Antibody variants against a cupin domain-containing protein

The target is a bacterial cupin domain-containing protein, whose residues are written without a prefix: MDWLQRLADTTKALPAAPGRPWREVMRHGSMYAGLYAPRGVDDQNPHEKDELYVVVAGRARFRRAEETRDVTIGDMLFVPAGMEHRFEAMSDDFAVWAVFWGAPGGEG

The starting antibody Fv, with heavy (H:) and light (L:) chains each numbered sequentially: VH: EVQLVESGGGLVQPGGSLRLSCAASGFTSKVQLYHWVRQAPGKGLEWVAYINAKYGITSYADSVKGRFTISADTSKNTAYLQMNSLRAEDTAVYYCAREVSIDPFISKIDYWGQGTLVTVSS VL: DIQMTQSPSSLSASVGDRVTITCRASQSISGGFAWYQQKPGKAPKLLIYSATILQSGVPSRFSGSRSGTDFTLTISSLQPEDFATYYCQQKLGRLLTFGQGTKVEIK

All structures and effects described here come from computation, not from experiment.

What does L:G93->H + L:R94->P do to the starting design?

Prediction: Binding is improved, and this variant becomes the reference. In CDR-L3, L:G93 only grazes D43 and N45. The histidine packs against N45 and P46, hydrogen-bonds to E84, and makes backbone hydrogen bonds with D43 and R86. The proline gives up the salt bridge from L:R94 to E84 and has no lasting contact of its own. The new network may outweigh that loss, but the two substitutions cannot be credited separately.

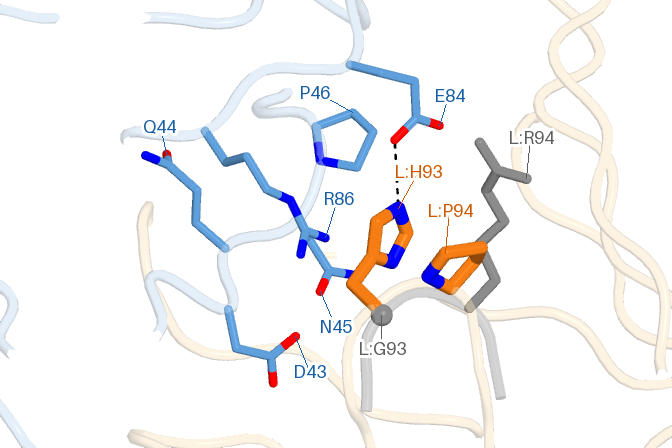
L:G93->H + L:R94->P near D43, N45, P46, E84 and R86, with old side chains gray, new ones orange and target residues blue. Dashes in these pictures mark polar contacts in a single prediction; the text follows the consensus of the predictions, so the two can differ.

How does H:Y55->P, in CDR-H2, compare with the reference?

Prediction: Binding is essentially unchanged, so the reference stays. The tyrosine lies against G82 and M83 and hydrogen-bonds to the A81 backbone, whereas proline just brushes G82. Neighboring H:K54 also loses its hydrogen bonds to A81 and G105. New light-chain contacts with V41 may compensate.

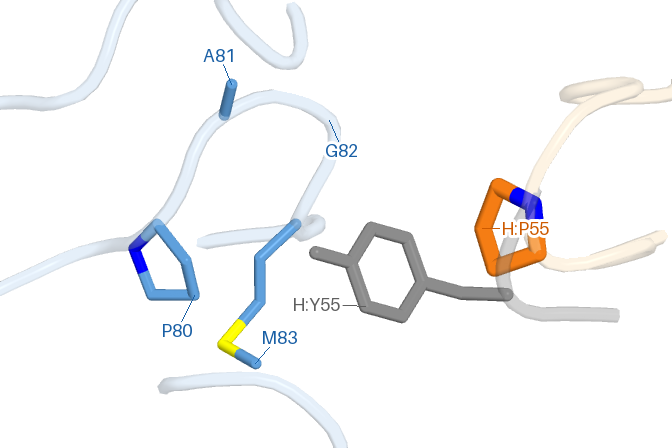
H:Y55->P beside A81, G82 and M83.

What follows from H:F105->R + L:L92->I?

Prediction: Binding is weaker, and neither substitution is kept. H:F105, in CDR-H3, sits among W22, Y36, Q44, H47 and F100. Arginine retains only Y36 from this group, while adding contact with R20 and a salt bridge to D42. L:I92 packs against D43, which the leucine hardly reaches. Removing a ring from a largely aromatic pocket is the likely cost, though it is not tested alone.

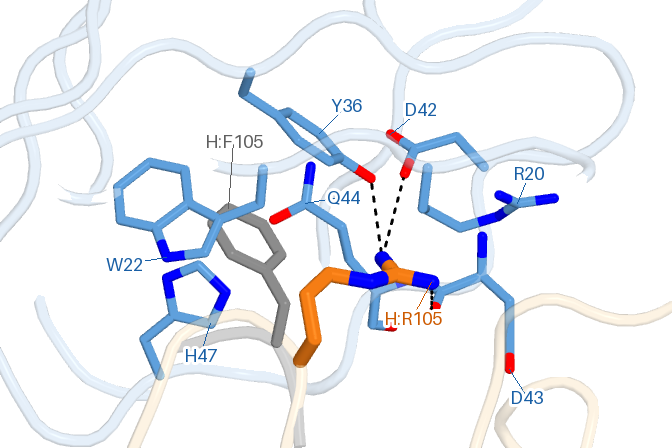
H:F105->R among R20, W22, Y36, D42 and H47.

What is the effect of H:N52->F + L:K91->R?

Prediction: Binding is greatly reduced, and the pair is discarded. In the reference, H:N52 hydrogen-bonds to E84 and the G82 backbone, and L:K91 to N45. The variant cannot be placed on the target with confidence, so its contacts are unknown. Phenylalanine cannot make the asparagine's side-chain hydrogen bonds, but the arginine may share the blame.

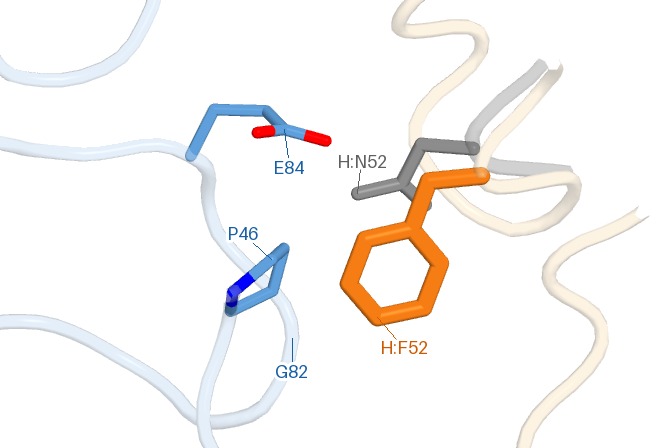
H:N52->F laid onto the earlier design's pose, near P46, G82 and E84.

And what about H:N52->T on its own?

Prediction: This is expected to impair binding, so asparagine stays. Threonine rests against P46 but makes neither hydrogen bond, to G82 or to E84. The pose shifts, H:Y50 lets go of E84, and H:L33 leaves P46. Polarity alone seems insufficient here: the amide's reach and geometry probably matter.

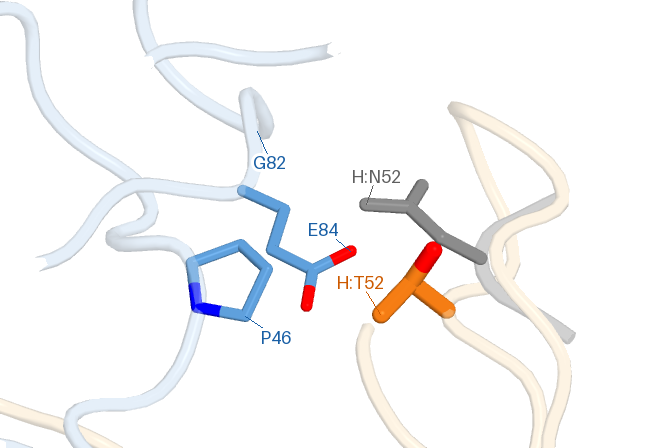
H:N52->T near P46, G82 and E84.

What happens with H:D103->E, in CDR-H3?

Prediction: Binding is stronger, making this variant the new reference. The aspartate forms a salt bridge with R20. Glutamate, with the same charge and one more carbon, has no persistent target contact, and L:I29 also stops packing against D43. The contacts do not explain the gain.

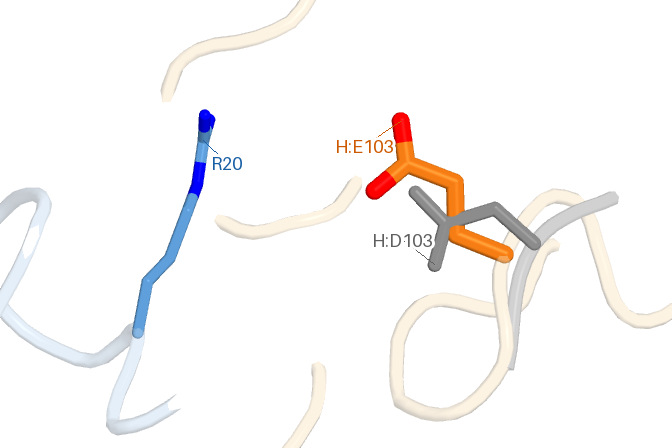
H:D103->E with R20.

How does the design respond to L:H93->F + L:P94->R?

Prediction: Binding is reduced, and the reference is retained. Phenylalanine keeps the backbone hydrogen bond to D43, but packs against V41 and R86 instead of N45 and P46, and cannot hydrogen-bond to E84. Arginine restores the salt bridge with E84 while bringing positive charge close to R86. Losing the polar ring, losing the proline and adding repulsion could each contribute.

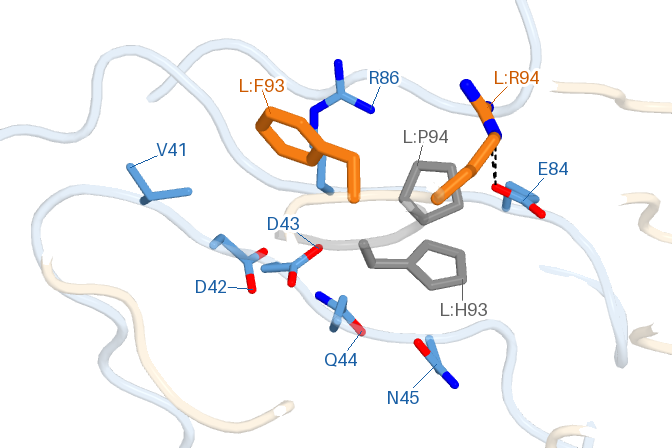
L:H93->F + L:P94->R near V41, D43, N45, E84 and R86.

Where does H:N52->D + L:I53->Y lead?

Prediction: It leads to weaker binding and is not carried forward. Aspartate loses the asparagine's hold on G82 and E84. The pose shifts, and H:Q32, H:L33 and H:Y50 lose contacts too, while L:Y53 in CDR-L2 settles against R20, which isoleucine scarcely meets. A carboxylate lacks the amide's hydrogen-bond donor and may be repelled by E84. That fits the threonine result, although the tyrosine's share is unknown.

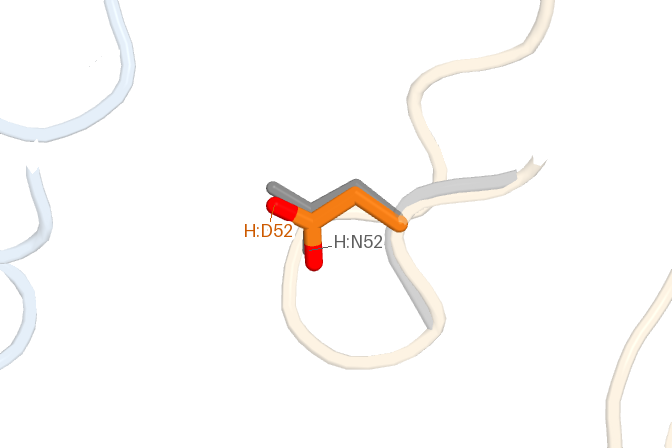
H:N52->D, with the old binder laid onto the new pose and no target residue close enough to draw.

What does H:I57->R, in CDR-H2, bring?

Prediction: Binding stays about the same, as does the reference. Arginine packs against E84 as isoleucine does and adds a salt bridge to it. However, it approaches the like charge of R86, and H:Y50, H:P104 and L:H93 each lose a contact. Gains and losses appear to cancel.

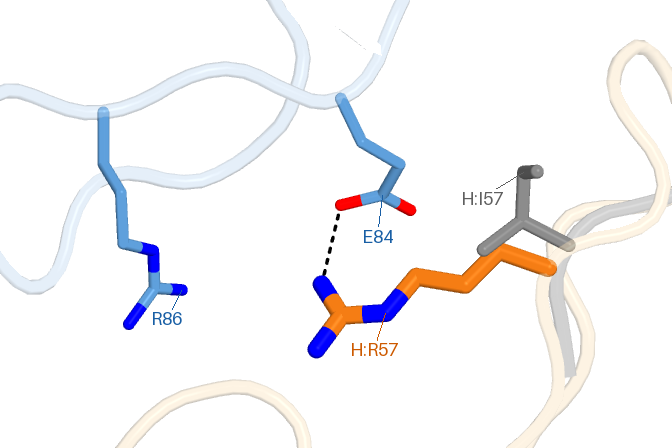
H:I57->R beside E84 and R86.

What comes of L:G31->N, in CDR-L1?

Prediction: There is no clear change in binding, and the variant is set aside. Glycine has no regular target contact, and asparagine only skims D43. Elsewhere, L:R66 gains packing with P18 and L:H93 loses it with P46. The position seems peripheral enough to accept a larger side chain.

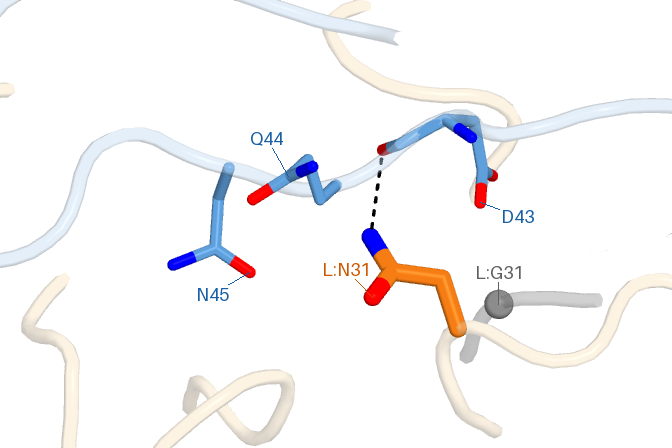
L:G31->N near D43, Q44 and N45.

What about the combination H:I57->V + L:G31->N?

Prediction: Binding is improved, and both substitutions enter the reference. Valine, one carbon smaller, still packs against E84, and the asparagine now lightly touches G19 and R20. Since L:G31->N alone makes little difference, the gain may come from the valine or from the pairing. The contacts offer no clear reason.

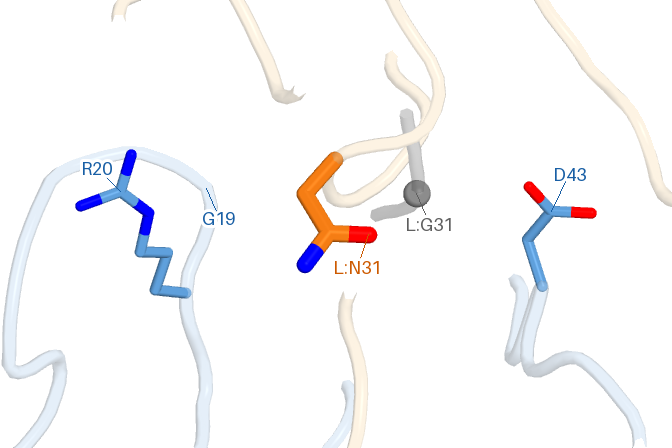
L:G31->N near G19, R20 and D43.

How does H:V57->R + H:S101->P fare?

Prediction: The pair is expected to impair binding and is dropped. Arginine packs against E84 like valine, here without a salt bridge. In CDR-H3, H:S101 hydrogen-bonds to the P46 backbone, while proline, with no donor, packs against H47 instead. Hydrogen bonds from H:E99 to N45 and from L:H93 to D43 also disappear, though L:N31 gains one to D43. The proline may disturb the loop, but losing the valine could matter too.

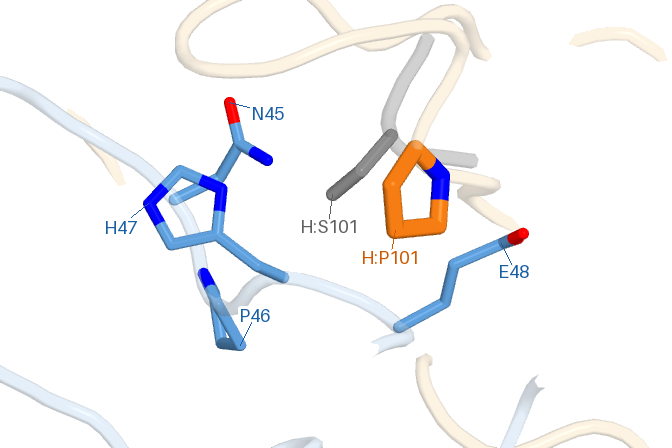
H:S101->P near N45, P46, H47 and E48.

What is the result of L:P94->S?

Prediction: Binding is much weaker, so proline stays. Neither residue holds a contact with the target. Next door, however, L:H93 loses its hydrogen bond to N45 and its packing with N45 and P46, and leans on R86 instead. Proline's restricted backbone probably holds the histidine in position, showing how a residue can matter without touching the target.

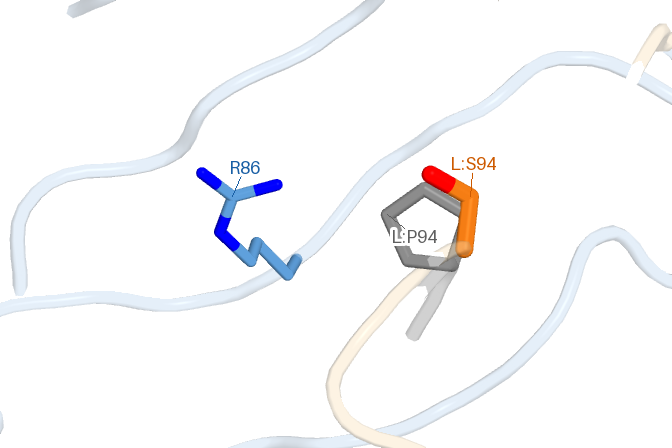
L:P94->S near R86.

What if that substitution is paired, as H:V57->R + L:P94->S?

Prediction: Binding is reduced relative to the reference, which is kept. L:H93 again loses N45 and P46. Arginine retains the valine's packing with E84 and adds salt bridges to E66 and E84. These, with new light-chain contacts to Y36, V41 and R86, may explain why the drop is smaller than with serine alone.

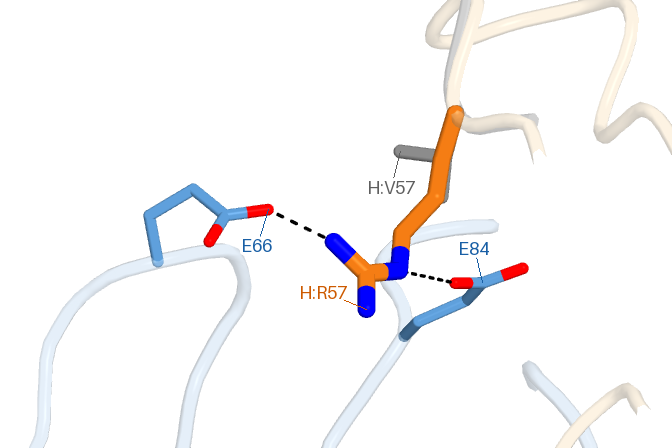
H:V57->R with E66 and E84.

What does H:F105->Y + L:L92->G do?

Prediction: Binding is sharply reduced, and neither is adopted. Tyrosine keeps the phenylalanine's contacts except H47, and adds hydrogen bonds to E51 and Y53. Glycine replaces a leucine that only grazes V41 and D43, and adjacent L:H93 loses its backbone hydrogen bond to D43, which L:N31 now engages. The hydroxyl may fit the pocket poorly, or glycine may loosen CDR-L3; this variant cannot distinguish the two.

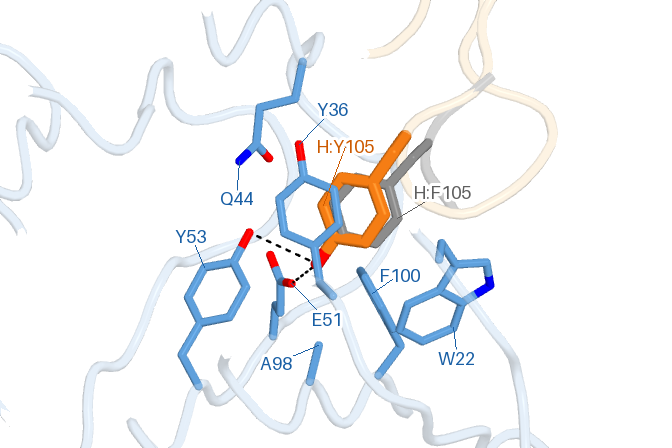
H:F105->Y among W22, Y36, Q44, E51, Y53 and F100.

How does H:P104->Y + L:Q27->H compare?

Prediction: Binding is weaker, leaving the reference in place. H:P104 nestles against W22, Y32 and F100 and makes a backbone hydrogen bond with H47. Tyrosine keeps only W22 and reaches out to hydrogen-bond with E24 and R27, while H:E103 gains a salt bridge to R27. Neither residue at L:27 engages the target, so the lost fit of the compact proline is the more plausible cause.

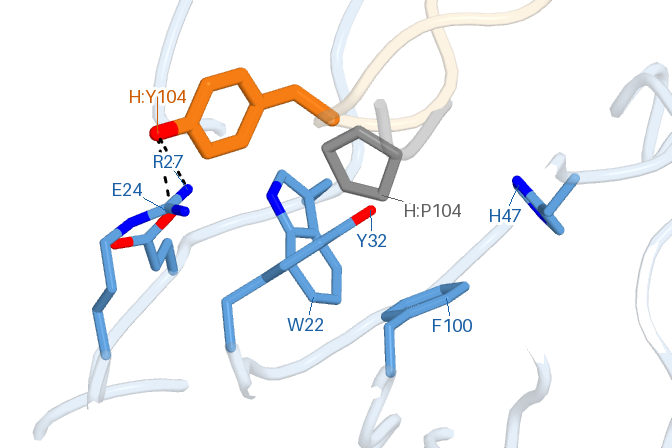
H:P104->Y near W22, E24, R27, Y32, H47 and F100.

The best design overall carries H:I57->V + H:D103->E + L:G31->N + L:G93->H + L:R94->P. Its predicted binding is far stronger than the starting design's, and its interface is modelled with confidence.

Its sequence is: VH: EVQLVESGGGLVQPGGSLRLSCAASGFTSKVQLYHWVRQAPGKGLEWVAYINAKYGVTSYADSVKGRFTISADTSKNTAYLQMNSLRAEDTAVYYCAREVSIEPFISKIDYWGQGTLVTVSS VL: DIQMTQSPSSLSASVGDRVTITCRASQSISNGFAWYQQKPGKAPKLLIYSATILQSGVPSRFSGSRSGTDFTLTISSLQPEDFATYYCQQKLHPLLTFGQGTKVEIK

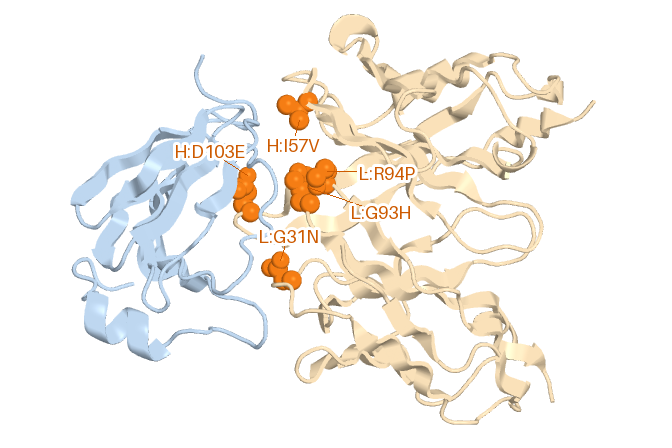
The final complex, with the target pale blue, the binder pale orange and side chains that differ from the start as orange spheres.

What does this target want from a binder?

The predictions favor a compact proline at H:104 and a plain aromatic ring at H:105, set against W22, Y32, Y36 and F100. Along the target's D43 to P46 loop, they favor a polar ring at L:93, apparently braced by proline at L:94, with hydrogen bonds from H:E99, H:S101, H:S107 and L:K91. At G82 and E84 they favor the neutral amide of H:N52, supported by H:Y50. Valine at H:57, together with asparagine at L:31, and glutamate at H:103 are also favored, for reasons the contacts leave open. H:55 is more forgiving.

The predictions argue against replacing H:N52 or L:P94 and, less certainly because other substitutions come along, against altering H:S101, H:P104, H:F105 or L:H93. Extra salt bridges and hydrogen bonds do not reliably improve predicted binding, especially when they displace existing packing or put positive charge beside R86.